Scientist: The binder covers a mostly helical surface of the target, with both nonpolar and charged side chains. The target is a carrier domain-containing protein from Streptosporangiaceae.

Target sequence: MGSVTTLTDQIREIWEEVLGISPIDDHDDVFDLGGHSLTITQIIVRMRKRLGVEVELDDFFDNPTIAGIVKLLGDD

Starting 80-residue minibinder: PSPEERYKMALRLFNLSEEEADVLAKSVKSNPEKAEAQFPDLAEAIRKRMEKLGEPPEIINEKLKILEKAFKELVKEVKQ

The predicted pose of the binder on its target:
């Protein structure tokens, strides 16, 4: 098995760091995990700094799962 | 300072980084109706964080009033 870290894996790691929960399923809703606007903002900033990707709060509220965010980024 | 700048400055009173303040201010500009709907949750999250850090409730309340006023001013500007 190749040791390629996917975008999904990198995003999951950021969510786990910010929320203090592990493991997180790709279909877990961030709000069900105790997330809120402040924690999502922290996730967004880390995604920008570490991964070079841009997601806005509104996009996160409409796509509140790791799988949803990955799909949003792929639709560009 | 502009309403956007005042809102970001108010957020910095709660130890948010400049980058975090930018994200929150941008969300108000892009969708003020959704930002209004979600502001109570943001304010409560900020309150809980400052309580955990030991800030006195009276100080938290004063800072939250500043934040809410700045938030409403930015929303008003965006909706014009």
């Amino acid at each position: 098995m190749g040791s390629v870290t996917t975008l999904t894996d990198q995003i999951r790691e950021i969510w786990e760091e910010v929320l203090g929960i592990s493991p997180i399923d790709d279909h877990d809703d961030v709000f069900d995990l105790g997330g809120h606007s402040l924690t999502i903002t922290q996730i967004i900033v880390r995604m920008r700094k570490r991964l070079g990707v841009e997601v806005e709060l509104d996009d996160f509220f409409d796509n509140p799962t790791i799988a949803g965010i990955v799909k949003l980024l792929g639709d560009d | 300072p502009s309403p956007e700048e005042r809102y970001k400055m108010a957020l910095r009173l709660f130890n948010l980084s400049e980058e975090e303040a930018d994200v929150l201010a941008k969300s108000v500009k892009s969708n003020p109706e959704k930002a209004e709907a979600q502001f109570p949750d943001l304010a409560e999250a900020i309150r809980k964080r400052m309580e955990k850090l030991g800030e006195p409730p009276e100080i938290i309340n004063e800072k939250l009033k500043i934040l809410e006023k700045a938030f409403k001013e930015l929303v008003k500007e965006v909706k014009q």

Colleague: The binder's second helix lies against target T41, I44, V45 and L57, and its third against target H36, S37, L38, F61 and D62. Every structure and outcome here is computed by prediction, not measured in an assay. Each design is compared with the parent sequence, the best so far.

Scientist: Is K34R likely to strengthen binding?

Colleague: Yes, a large gain is predicted. On the third helix, binder K34 rests against target F61 and forms a salt bridge with D62. Arginine keeps both contacts and also bridges to target D58, probably because its broad charged tip can span two carboxylates. Binder E19 loses its bridge to target K49, but this design becomes the parent sequence.

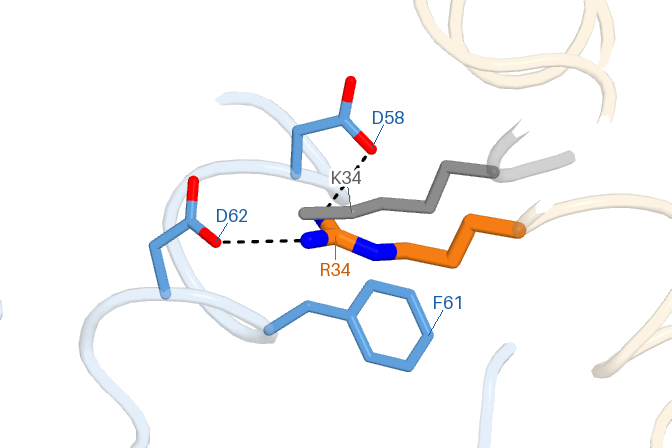
K34R beside target D58, F61 and D62, with the old side chain gray, the new one orange and target residues blue. Throughout, dashed lines are the polar contacts of just the one model drawn; some don't hold up in repeat predictions, and the text doesn't count them.

Scientist: Would you keep the R34N variant or drop it?

Colleague: Drop it; predicted binding suffers badly, and the binder cannot be placed reliably. Short, neutral asparagine presumably cannot replace the bridges to target D58 and D62.

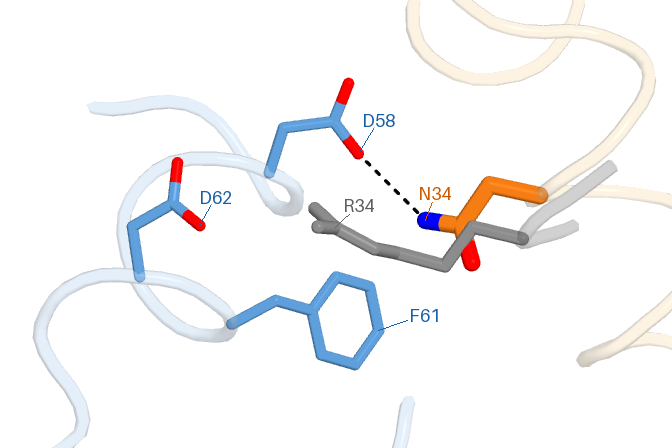
R34N with target D58, F61 and D62.

Scientist: True or false: E20Q/R49N would outperform the parent sequence.

Colleague: False, it is predicted to underperform. Binder position 20 still lies against target T41, while position 49 grazes target L38 and loses a faint contact with Q42. Such small changes do not explain the decline.

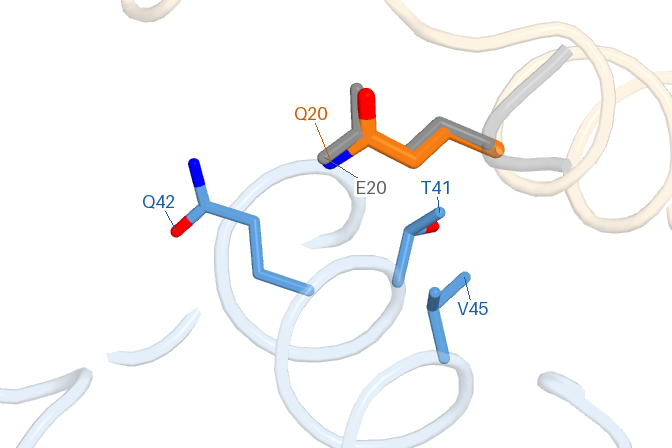
E20Q with target T41, Q42 and V45.

Scientist: Would L24I/S30R bind any differently?

Colleague: No, essentially the same binding is expected. On the second helix, I24 meets target T41 more fully than leucine does, and R30 trades serine's hydrogen bond to target D58 for packing there and salt bridges to E56 and D59. Binder R34 gains a hydrogen bond to target D58's backbone, but binder L42 loses its packing with target L38. The changes may cancel, and neither substitution is kept.

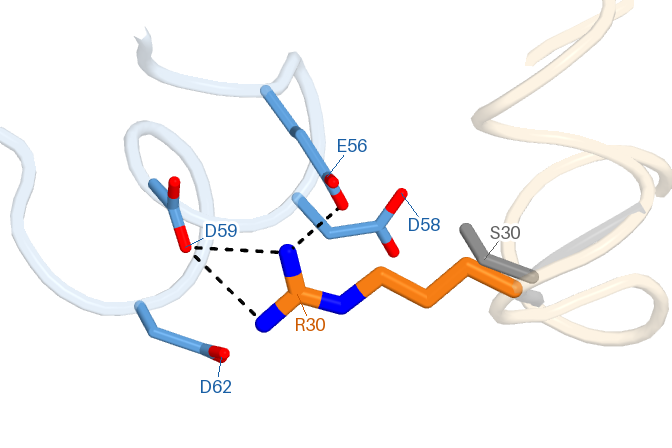
S30R with target E56, D58, D59 and D62.

Scientist: What's the binding outcome of K26R/D41T?

Colleague: A predicted improvement. In the parent sequence, K26 only brushes target E56, whereas R26 forms a salt bridge with it. Binder D41 has no stable partner, but threonine there rests on target H36. Either substitution could be responsible, and both carry forward.

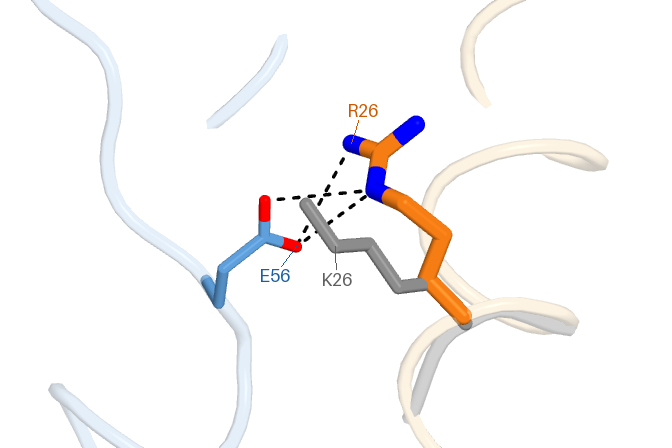
K26R with target E56.

Scientist: Is S30N/R34K likely to strengthen binding?

Colleague: No, it is predicted to weaken it greatly. N30 loses serine's hydrogen bond to target D58, and K34 still touches target F61 but bridges to neither D58 nor D62. Keeping a positive charge is apparently not enough.

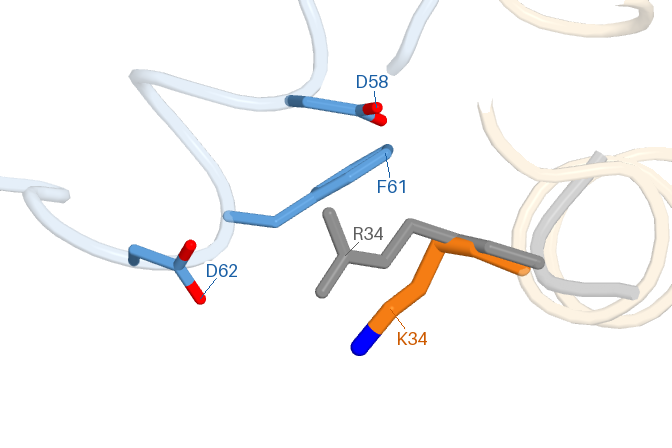
R34K with target D58, F61 and D62.

Scientist: Would you keep N31R/R34Y or drop it?

Colleague: Drop it; modelled binding falls sharply. Y34 keeps contact with target F61 but loses both salt bridges. In the binder's loop, R31 takes over the bridges to target D58 and D62, where asparagine only skims D58, and binder R26 adds packing on target E56. That fails to compensate, suggesting that the arginine's location matters.

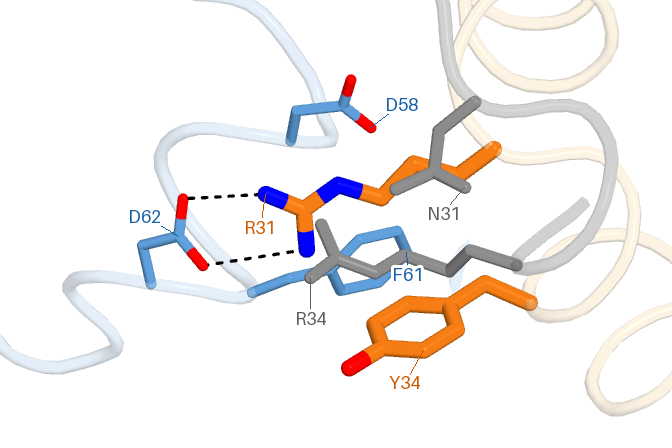
N31R/R34Y with target D58, F61 and D62.

Scientist: True or false: L24R would outperform the parent sequence.

Colleague: False, it is expected to fall far short. Binder L24 sits against target T41, and with arginine no dependable arrangement of the complex emerges. A long, charged side chain probably fits poorly in a spot that accepts leucine or isoleucine.

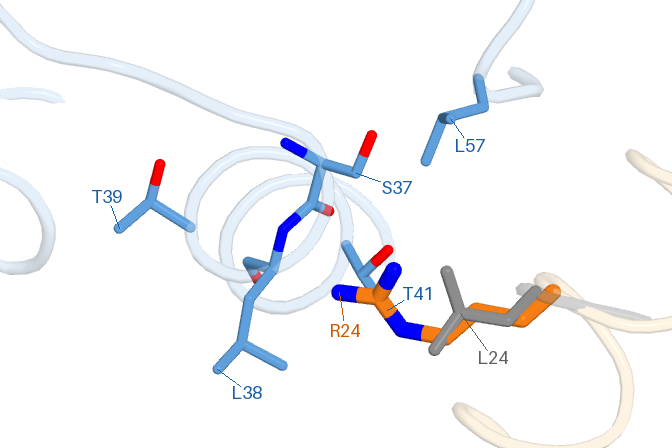
L24R laid onto the parent sequence's pose, with target S37, L38, T39, T41 and L57.

Scientist: Would Q38W/A45S bind any differently?

Colleague: No, predicted binding hardly moves. Binder Q38 contacts target F61, and tryptophan also reaches S37 and L57. Binder A45 lies against target H36 and L38; serine keeps L38 and hydrogen-bonds to H36. Binder R26 and S27 also gain contacts with target E56 and D58, respectively. The extra contacts bring no evident benefit, so the parent sequence stays.

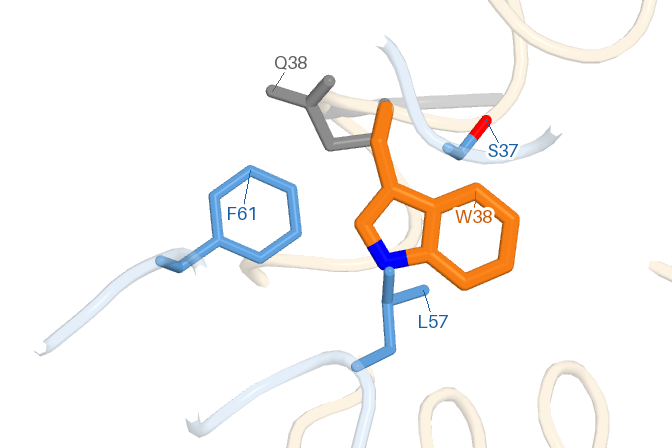
Q38W with target S37, L57 and F61.

Scientist: What's the binding outcome of Q38P?

Colleague: A large predicted reduction. Glutamine's packing against target F61 gives way to glancing contacts with S37 and F61. Proline lacks a backbone amide hydrogen and may also distort the binder's third helix.

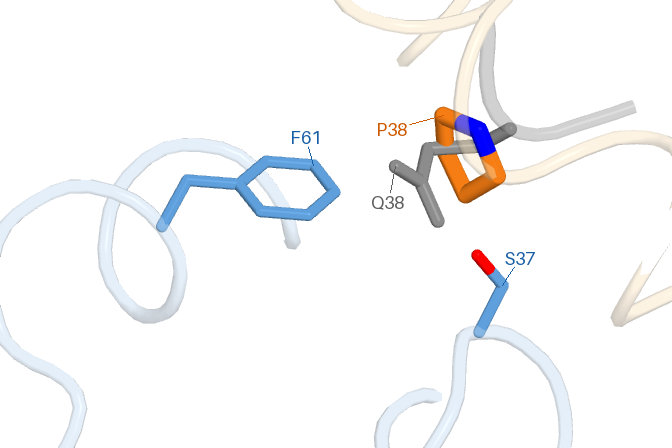
Q38P with target S37 and F61.

Scientist: Is A45G/I46Q likely to strengthen binding?

Colleague: No, much weaker binding is expected. Without alanine's methyl group, binder position 45 loses target H36 and L38, while Q46, like isoleucine, scarcely reaches L38. Glycine may loosen the helix, and polar glutamine may suit this nonpolar spot poorly, but their effects cannot be separated.

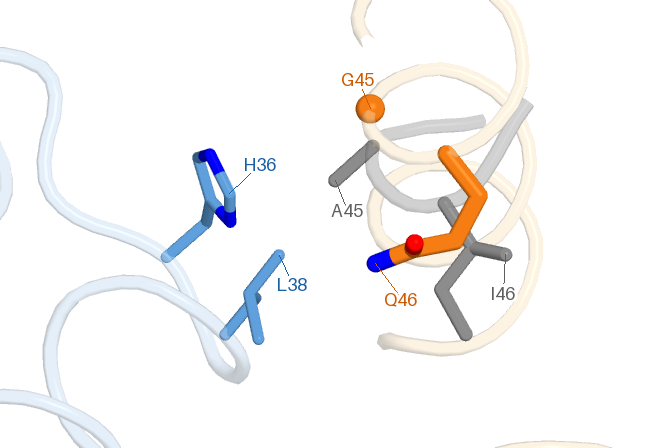
A45G/I46Q with target H36 and L38.

Scientist: Would you keep V23A/A45V or drop it?

Colleague: Drop it; predicted binding suffers heavily. Binder V23 nestles among target T41, I44 and L57, whereas alanine only grazes T41 and L57. Valine at binder position 45 retains target H36 and L38, but binder L42 loses its hold on L38. A gap at 23, crowding at 45, or both could be responsible.

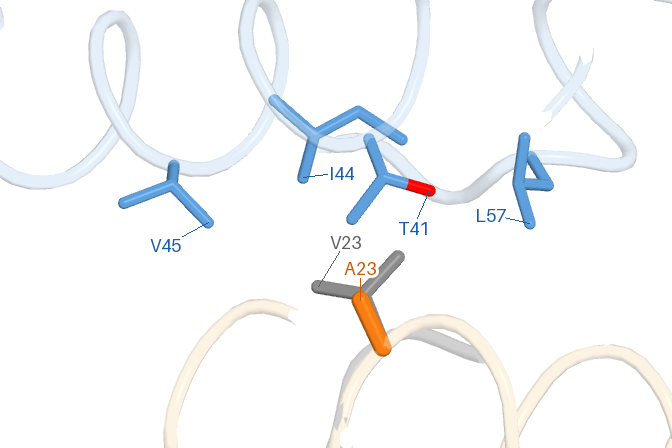
V23A with target T41, I44, V45 and L57.

Scientist: True or false: I46L/E58G would outperform the parent sequence.

Colleague: True, it is predicted to bind better. Binder L46 settles against target L38, which isoleucine hardly reaches, though binder A45 loses its packing with target H36. Binder position 58, on the fourth helix, has no stable target contact before or after. Leucine's different branching is a plausible explanation, but no design isolates it. Both substitutions enter the parent sequence.

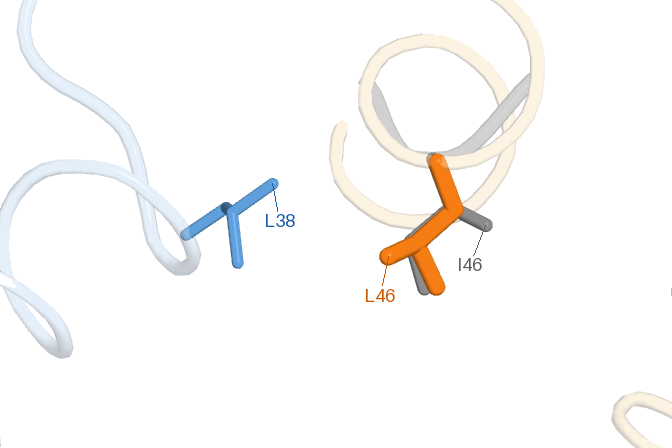
I46L with target L38.

Scientist: Would R34D/L42W bind any differently?

Colleague: Yes, far more weakly in the prediction, which finds no trustworthy placement. Aspartate replaces the arginine bridging target D58 and D62 and probably repels them. Tryptophan may also be too bulky where binder L42 meets target L38.

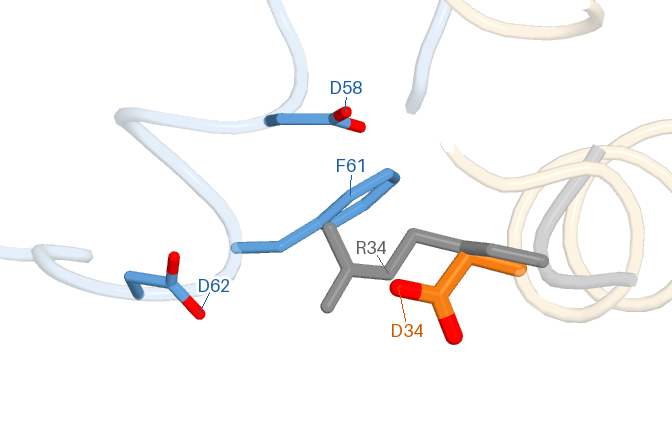
R34D with target D58, F61 and D62.

Scientist: What's the binding outcome of N31H/R34I?

Colleague: A steep computed reduction. H31 turns a faint contact with target D58 into packing and a hydrogen bond, but I34 keeps only target F61. Losing both salt bridges probably outweighs that gain. Binder R26 also comes close to the like charge of target R48.

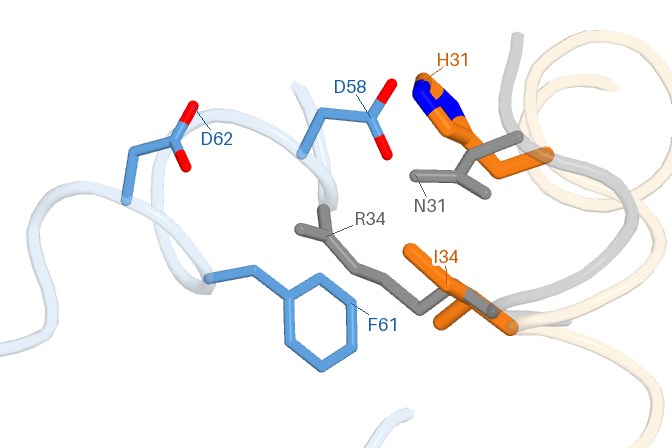
N31H/R34I with target D58, F61 and D62.

Scientist: Is Q38Y/L42I likely to strengthen binding?

Colleague: No, it is predicted to be neutral. Y38 extends glutamine's contact with target F61 to S37 and L57, and I42 keeps target L38 while adding S37. However, binder L24 and L46 lose their packing against target T41 and L38, respectively, perhaps offsetting the gains. The parent sequence stays.

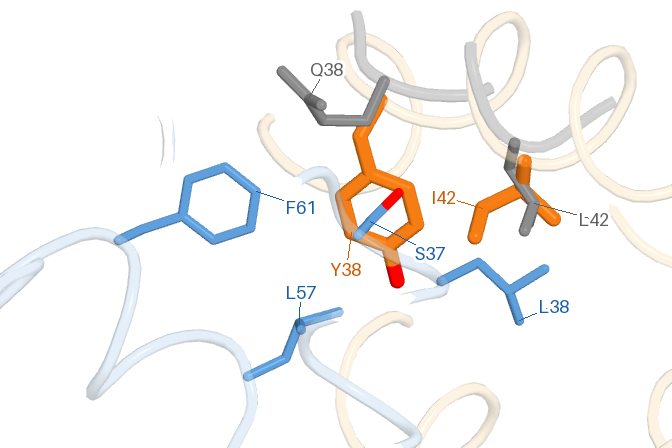
Q38Y/L42I with target S37, L38, L57 and F61.

Scientist: Which design is best overall?

Colleague: K26R/K34R/D41T/I46L/E58G, predicted to bind far better than the start, with a confidently modelled interface.

Its sequence: PSPEERYKMALRLFNLSEEEADVLARSVKSNPERAEAQFPTLAEALRKRMEKLGEPPGIINEKLKILEKAFKELVKEVKQ

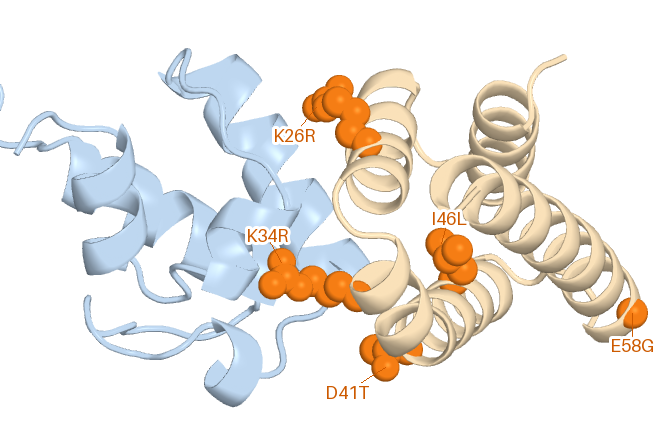
The final complex, with the target pale blue, the binder pale orange and side chains that differ from the start as orange spheres.

Scientist: What does this target want from a binder?

Colleague: Above all, the predictions favor arginine at binder position 34, bridging target D58 and D62 while lying against F61. Nearby, binder S30 hydrogen-bonds to target D58, and binder R26 pairs with target E56.

They also favor nonpolar side chains of modest size: binder V23 and L24 around target T41, and binder L42, A45 and L46 around target L38, with threonine at binder position 41 against target H36. Most of that evidence comes from paired substitutions. Binder position 38 accepts glutamine or, in the pairs tried, an aromatic ring.

The predictions argue against replacing binder R34, putting arginine at 24 or proline at 38 and, less certainly, shrinking 23 or 45. Extra contacts alone do not ensure better predicted binding.